Editing a minibinder against bacterial small ribosomal subunit protein bS6

Target, bS6: MTLDPYYETMYILRPDIPEEEVESHVTKYRDMIVEAGAEVLDNQMRGKRRLAYPIAKHKEGIYVQLSHNGDGQQVEVLEKAMRISEDVIRYLTVKQEGPLPAPRVVPGTEAPEPAQAAETPEPEAS

Starting binder: EEAWREAAEFFASQGPSAFETFIAMLKSDLEEVERRGDDPELERLVRRALEGAERYYEEYRRRNQ

The predicted pose of the binder on its target:
């Protein structure tokens, strides 16, 4: 029996956004995982916390942990979006080798559609 | 007293995977601060945080084996 590896992405939102915007980010990133053909295993807001050191001049941040599995393509999509966001002040994805965590917030059990290539027929760049 | 200790205690309470992610984040941040080399006080803070957290994690693992 082989272990089922999975990814844990921890990201930190700046502390001055409203709770509704936090939920909007959480939903957006979850949906990106699904659109990339991966599965969301856990999606947990850990709340506003004091940071171990200032990040982007913030002393606090809102931690969110997103556990997901897939072939890794979803990680690149997710981190690109987080890097561009002005509200995400830090993110990191770690590959875990242990058993899958118990589901807490799992949006669905349906098999995802095949991943789609990130190619568009638009002639205008950027 | 120190903010890194509060964070380490929090992530330890969340389980070993969360704590390992916190350690990985500290390592990544230290590498970036060292690469830039333009903020020695922040570099000191991040280095101290990583060293403290690794020590805390070693003790945590011993207790939970």
């Amino acid at each position: 029996m082989t272990l089922d590896p999975y990814y844990e992405t921890m990201y930190i939102l700046r502390p001055d956004i409203p709770e509704e915007e936090v939920e909007s980010h959480v939903t957006k990133y979850r949906d990106m995982i699904v659109e990339a053909g991966a599965e969301v295993l856990d999606n947990q807001m850990r709340g506003k916390r004091r940071l171990a050191y200032p990040i982007a001049k913030h002393k606090e941040g809102i931690y969110v942990q997103l556990s997901h599995n897939g072939d890794g393509q979803q990680v690149e999509v997710l981190e690109k979006a987080m890097r561009i966001s002005e509200d995400v002040i830090r993110y990191l994805t770690v590959k875990q080798e242990g058993p899958l965590p118990a589901p807490r917030v799992v949006p669905g059990t349906e098999a995802p559609e095949p991943a789609q290539a990130a190619e568009t027929p638009e002639p205008e760049a950027s | 007293e120190e903010a890194w200790r509060e964070a380490a205690e929090f992530f330890a309470s969340q389980g070993p995977s969360a704590f390992e992610t916190f350690i990985a984040m500290l390592k990544s941040d230290l590498e970036e601060v060292e690469r830039r080399g333009d903020d020695p006080e922040l570099e000191r803070l991040v280095r101290r945080a990583l060293e403290g957290a690794e020590r805390y994690y070693e003790e945590y693992r011993r207790r939970n084996q």

Nothing here is measured in a lab: all structures are predicted, and every effect is judged by computation.

Trial 1. Problem: In the starting binder, the running best for now, S28 on helix 2 hydrogen-bonds to target R90. What does S28D do? Solution: The predicted effect is neutral, and the edit is not kept. D28 forms a salt bridge with R90. Binder D29 already pairs with that arginine, so a second acid may add little.

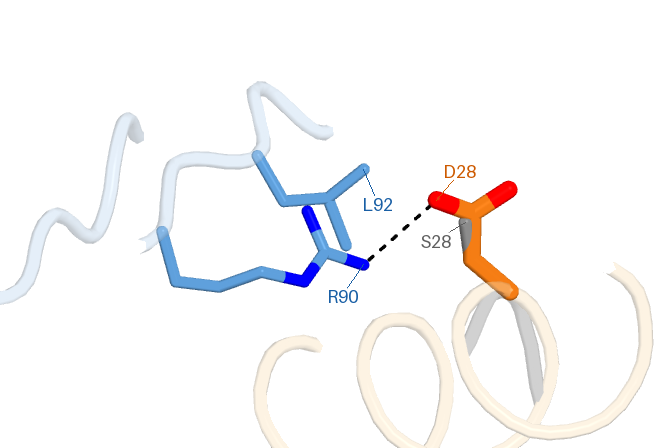
S28D near target R90 and L92, with the old binder laid onto the new pose, the old side chain gray, the new one orange and target residues blue. These views use one predicted model apiece and draw its polar contacts as dashes; the text counts only contacts that most of the models share.

Trial 2. Problem: Binder F22, on helix 2, rests against target A52. How does F22W fare? Solution: It outperforms in silico and becomes the running best. W22 only grazes target M10, A52 and Y63. Binder A49 gains contact with target Y53, while hydrogen bonds from binder Q14 and the M25 backbone disappear. The larger ring may adjust how the helices sit, but the contacts do not clearly explain the gain.

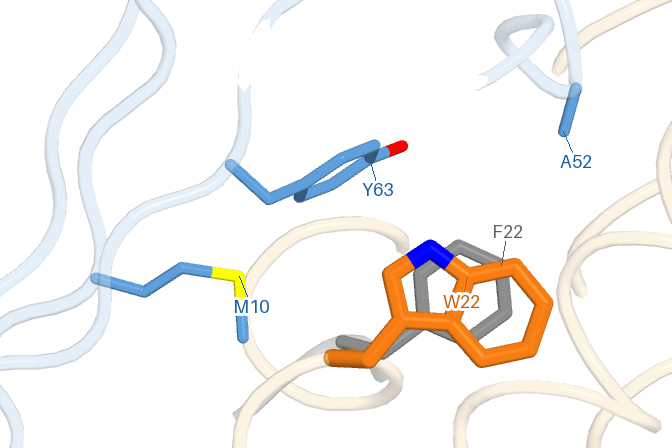
F22W with target M10, A52 and Y63.

Trial 3. Problem: Binder F10, on helix 1, lies against target R46 and R49, while binder V46 and A49, on helix 3, meet target Y53. What follows from F10D+V46L+A49Y? Solution: The variant is predicted to bind far more weakly and is dropped. No reliable binding pose emerges. Aspartate may be a poor substitute for a ring lying along arginines, or the larger helix 3 residues may crowd Y53.

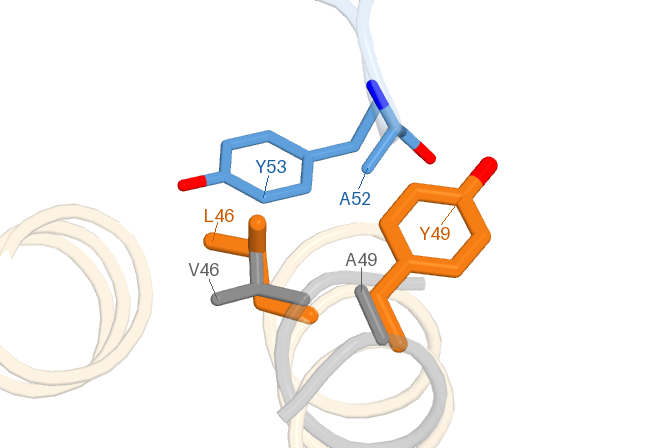
A49Y and V46L laid onto the earlier design's pose, near target A52 and Y53.

Trial 4. Problem: Binder S17, on helix 2, hydrogen-bonds to target E8. What does S17K change? Solution: It performs about equally in silico, so the running best stands. K17 hydrogen-bonds to target Y6 instead, and binder Q14 regains its bond to target R46. Exchanging one polar partner for another seems to be an even trade.

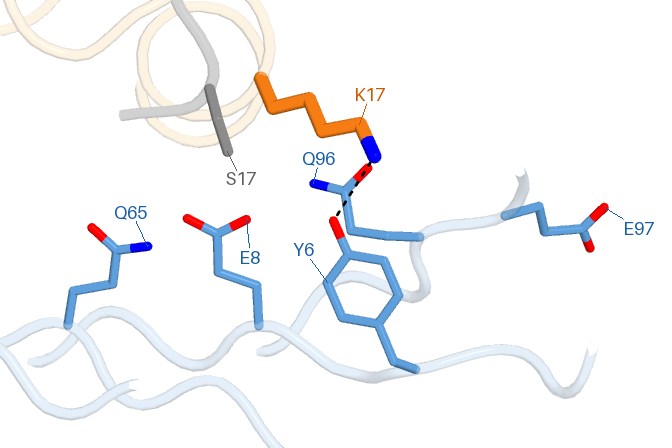
S17K with target Y6, E8, Q65, Q96 and E97.

Trial 5. Problem: Binder F10 covers target R46 and R49. On helix 2, A24 brushes target L92 and V94, and M25 nestles against target M10, I12, R90 and L92. How does F10M+A24P+M25L compare? Solution: The predicted effect is strongly negative, and the edits are discarded. The binder has no dependable placement. Proline within a helix breaks backbone hydrogen bonding and is a natural suspect, though losing the ring or the flexible methionine could also matter.

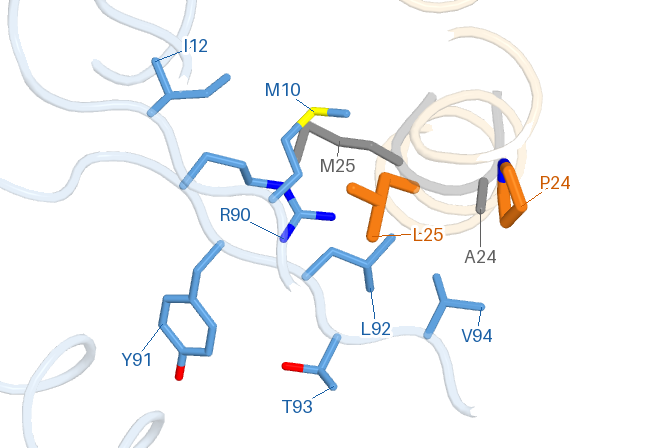
M25L and A24P laid onto the earlier design's pose, near target M10, I12, R90, L92 and V94.

Trial 6. Problem: Binder F11, on helix 1, sits against target M10 and Y63, and binder V46 against target Y53. What happens with F11R+V46G? Solution: The pair underperforms badly in silico and is not kept. The prediction settles on no trustworthy pose. Arginine brings charge to a hydrophobic patch, while glycine removes a packing side chain and tends to loosen helices; either could be responsible.

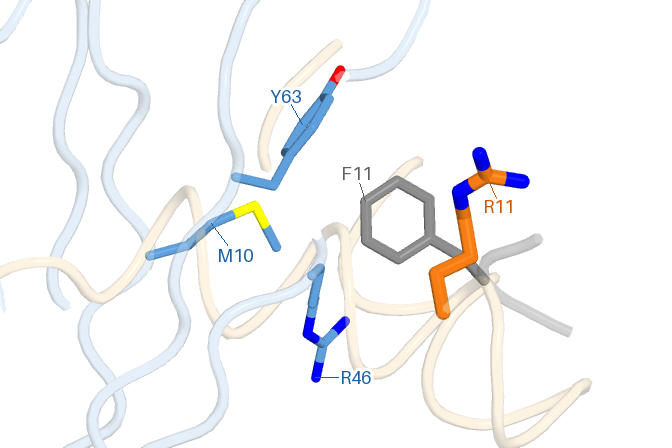
F11R laid onto the earlier design's pose, near target M10, R46 and Y63.

Trial 7. Problem: Binder S17 bonds to target E8, W22 lightly contacts target M10, A52 and Y63, and V46 meets target Y53. What is the effect of S17K+W22E+V46Y? Solution: It is computed to be highly unfavorable, leaving the running best in place. No credible pose is found. S17K alone was neutral, so suspicion falls on the acid in nonpolar surroundings at position 22 or the bulky ring at 46.

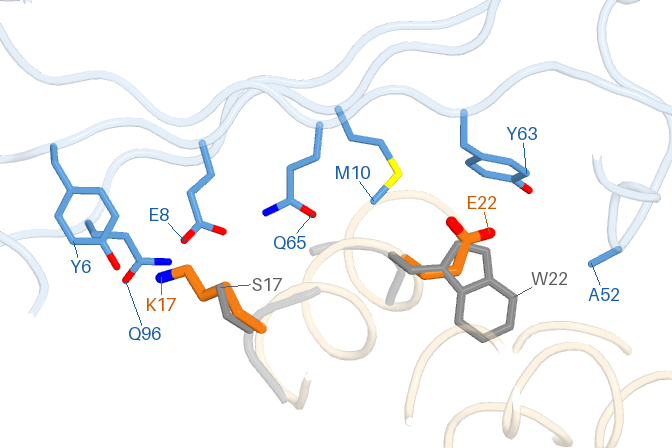
S17K and W22E laid onto the earlier design's pose, near target Y6, E8, M10, A52 and Y63.

Trial 8. Problem: On helix 2, binder T21 hydrogen-bonds to target E8 and contacts M10 and V94. Binder L26 and A49 both lean on target Y53. How does T21S+L26T+A49N do? Solution: The variant is predicted to bind more weakly and is set aside. S21 only skims target M10, L92 and V94. T26 and N49 still reach Y53, but binder L42 no longer does. Thinner packing at 21 and more polar surroundings for Y53 may outweigh several contacts gained elsewhere.

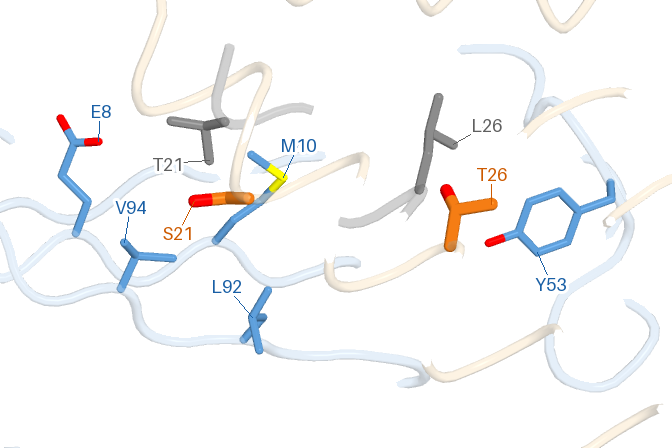
T21S and L26T with target E8, M10, Y53, L92 and V94.

Trial 9. Problem: Binder E31, on helix 2, has no lasting contact with the target. Does E31A matter? Solution: The computed result is essentially unchanged, and the edit is not carried forward. A31 also stays clear of the target, which probably explains the indifference. Binder Q14 again bonds to target R46, without evident benefit.

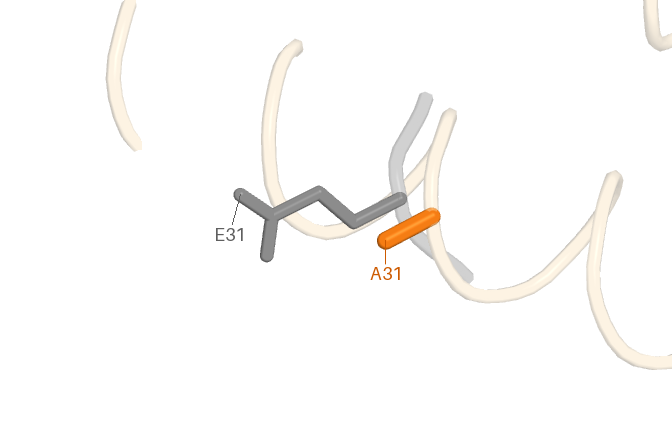
E31A, with no target residue close enough to be drawn.

Trial 10. Problem: Binder F11 contacts target M10 and Y63, and binder L26 contacts target Y53. What comes of F11Y+L26W? Solution: Predicted binding is much weaker, so both edits are dropped. The complex has no convincing pose. Both side chains grow, and there may be no room for an added hydroxyl at 11 or a double ring at 26.

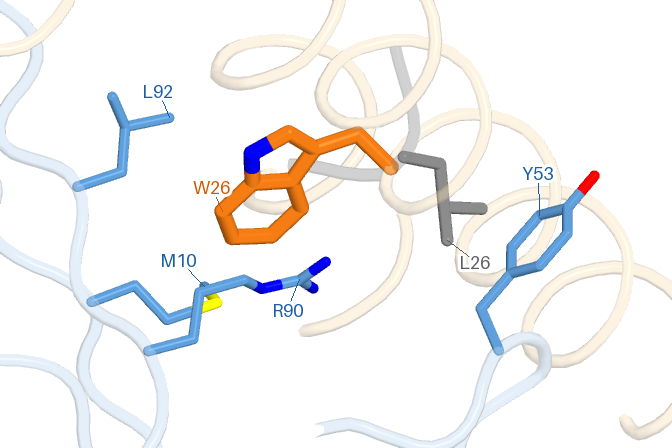
L26W with target M10, Y53, R90 and L92.

Trial 11. Problem: Binder A7, on helix 1, makes no steady target contact. Binder L26 rests on target Y53, and L45, on helix 3, grazes target Y53 and P54. How does A7N+L26V+L45Q fare? Solution: The predicted effect is positive, making this the running best. N7 hydrogen-bonds to target Y63 and the backbone of R50. V26 and Q45 keep their predecessors' contacts, while binder M25 gains target Y91 and binder L42 slips from Y53. The asparagine's bonds are a plausible cause, but no edit is tested alone.

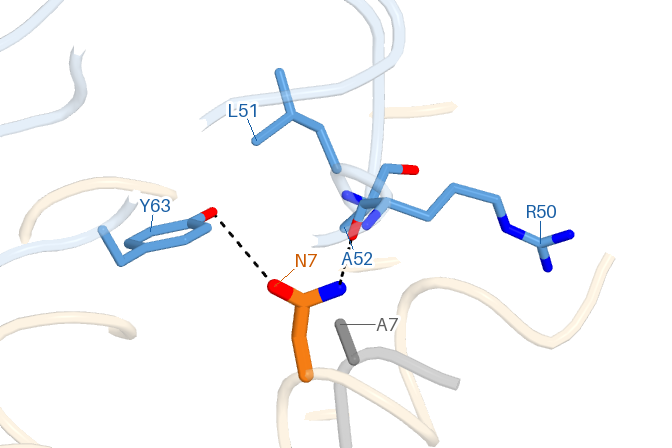
A7N with target R50, L51, A52 and Y63.

Trial 12. Problem: Binder F11 meets target M10 and Y63, and M25 meets target M10, R90, Y91 and L92. On helix 2, D29 lies against target Y53 and R90, with a hydrogen bond to the first and a salt bridge to the second. What does F11T+M25G+D29E do? Solution: It underperforms by a wide margin in silico and is discarded. No reliable pose remains. Two large hydrophobic side chains shrink at once, probably leaving gaps, and the longer acid may misalign the polar bonds.

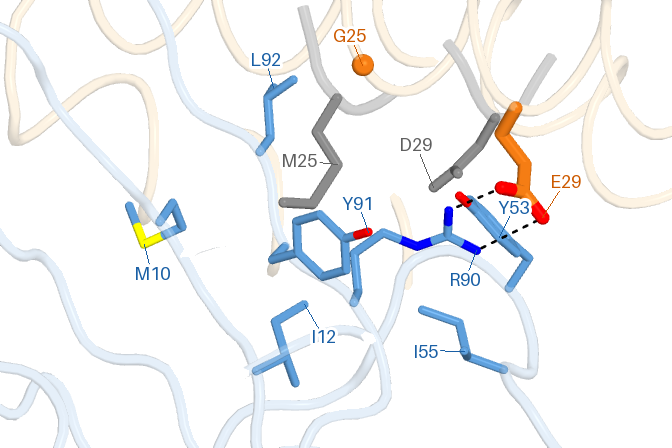
M25G and D29E laid onto the earlier design's pose, near target M10, Y53, R90, Y91 and L92.

Trial 13. Problem: On helix 1, binder E6 just reaches target R50, and F10 covers target R46 and R49. On helix 3, L42 brushes target Y53 and P54. What is the result of E6L+F10L+L42D? Solution: The set is computed to be unfavorable and is not kept. L6 makes no steady contact, L10 retains only R49, and D42 merely skims P54. Losing an acid and a flat ring beside the target's arginines may account for this, though L42D could contribute.

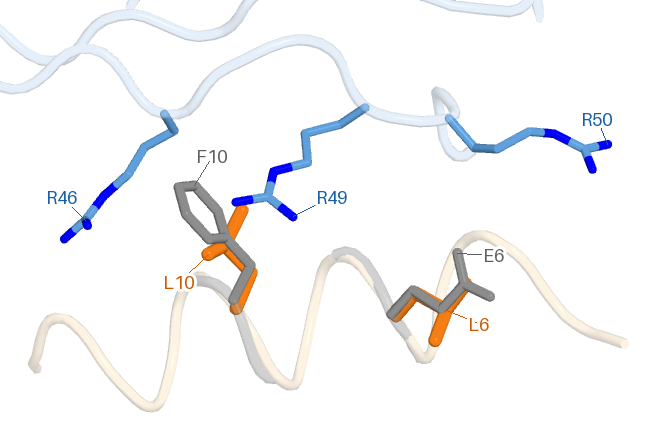
F10L and E6L with target R46, R49 and R50.

Trial 14. Problem: Binder Q14, on helix 1, rests against target R46. Binder T21 hydrogen-bonds to target E8 and Q96 and contacts M10 and V94, while S28 bonds to target R90. How does Q14E+T21F+S28Y compare? Solution: The predicted effect is negative, and the running best stays. E14 forms salt bridges with target R46 and R104, F21 contacts E8, M10, L92 and V94, and Y28 contacts L92. However, the binder shifts, and the hydrogen bonds at 21 and 28 vanish. The bulky rings may displace helix 2 at a cost the salt bridges cannot repay.

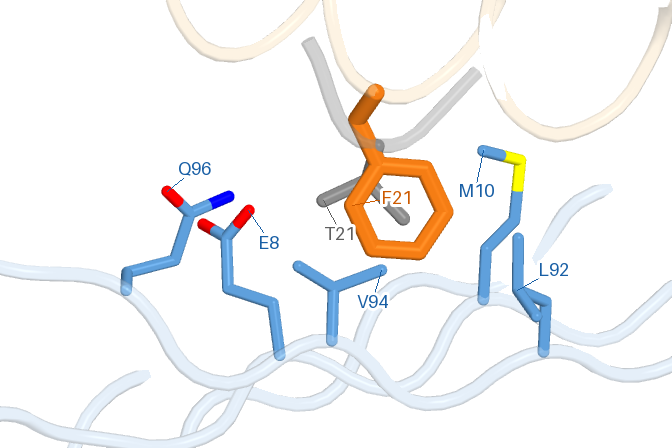
T21F with target E8, M10, L92, V94 and Q96.

Trial 15. Problem: Binder F10 lies along target R46 and R49, while N64, on helix 3, has no steady target contact. What does F10Y+N64H change? Solution: Predicted binding is about the same, so the pair is not adopted here. Y10 preserves both contacts and adds a hydrogen bond to R46; H64 stays off the target. The ring probably matters more than its hydroxyl.

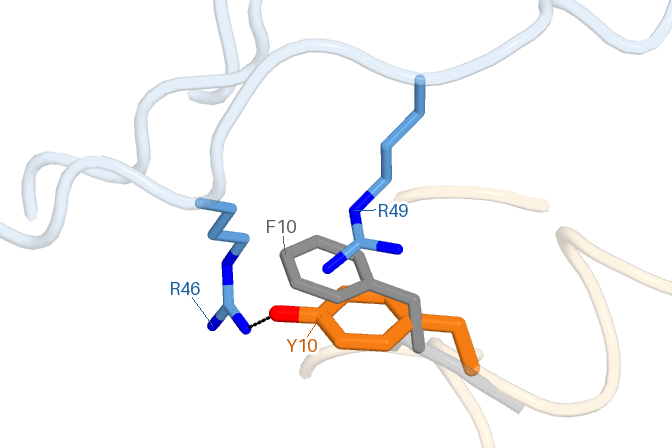
F10Y with target R46 and R49.

Trial 16. Problem: Binder S17 now hydrogen-bonds to target Y6 and E8, and through its backbone to Q96. With binder F10 and N64 placed as before, how does F10Y+S17R+N64H do? Solution: It outperforms the running best in silico and replaces it. R17 lies against target Y6 and hydrogen-bonds to it, Y10 still covers both arginines, and H64 remains away from the target. Binder T21 trades target E8 and V94 for a bond to Q65, and N7 loses its bond to target Y63. Since the other two edits were neutral together, S17R makes the difference in this setting. Its flat charged group may suit Y6 better than lysine did.

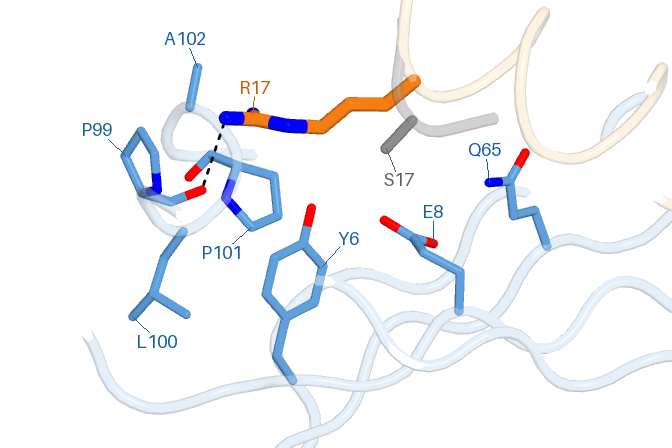
S17R with target Y6, E8, Q65 and P99.

Trial 17. Problem: Binder E9 and S13, on helix 1, make no lasting target contacts. What happens with E9R+S13R? Solution: The variant is predicted to bind more tightly and becomes the running best. Neither arginine steadily touches the target, although binder E1 gains a backbone hydrogen bond to target R50. Altered charge or helix stability might be involved, but the contacts offer no clear explanation.

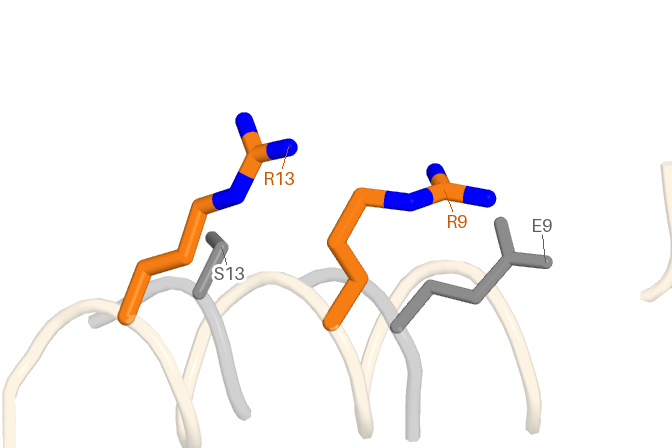
E9R and S13R, with no target residue close enough to be drawn.

Trial 18. Problem: Binder M25 fits against target M10, R90, Y91 and L92, S28 bonds to target R90, and L42 grazes target Y53 and P54. How does M25Q+S28T+L42D fare? Solution: It is computed to be strongly unfavorable and is dropped. Q25 bonds to the backbone of target Y91 and contacts L92, T28 loses R90, and D42 forms a salt bridge with target K57. The binder shifts, and its E1, E6 and Y10 lose contacts with target R50 and R49. Replacing a central hydrophobic residue with a polar one may unseat it, though the edits cannot be separated.

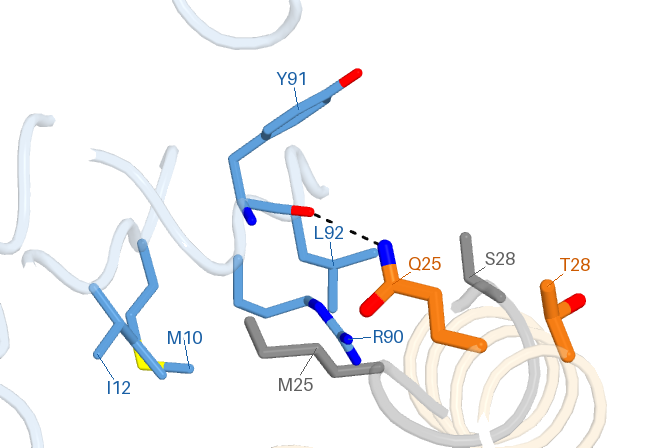
M25Q and S28T with target M10, I12, R90, Y91 and L92.

The best design overall comes from trial 17 and carries A7N+E9R+F10Y+S13R+S17R+F22W+L26V+L45Q+N64H. It far outperforms the starting binder in silico, and its interface is predicted with confidence.

Final binder: EEAWRENARYFARQGPRAFETWIAMVKSDLEEVERRGDDPELERQVRRALEGAERYYEEYRRRHQ

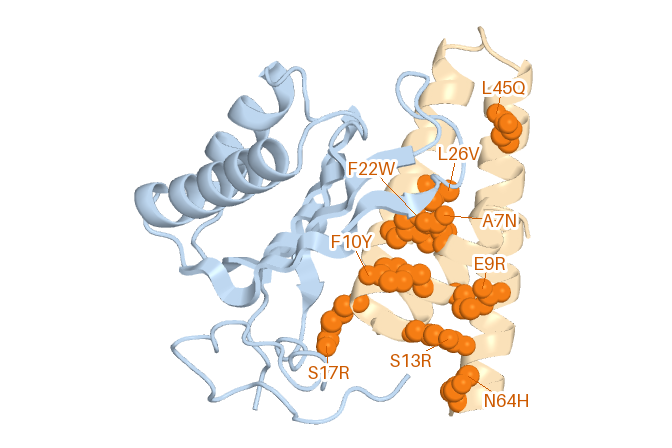
The whole final complex, with the target pale blue, the binder pale orange and side chains that differ from the start shown as orange spheres.

The predictions favor a hydrophobic center over target M10, formed by binder F11, W22 and M25, with T21 also reaching target V94. Target Y53 is best served by modest nonpolar side chains, here binder V26, V46 and A49. Binder D29 bonds to both Y53 and target R90, supported at R90 by a small polar residue at 28, either serine or aspartate.

Around that center, the predictions favor an aromatic ring at binder position 10 along target R46 and R49, and an arginine at 17, which ends up against target Q96 and bonded to the backbone of P99. Binder N7 bonds to the backbone of target R50, and binder E6 pairs with its charge. Arginines at binder positions 9 and 13 are favored as a pair, for reasons that remain unclear.

The predictions argue against charge or polarity at binder positions 11, 22 and 25, added bulk at 21, 26, 28, 46 and 49, and proline or glycine within the contacting helices. These warnings come from combined edits, so each is tentative. Extra salt bridges are not enough in these models, which favor keeping the central packing intact.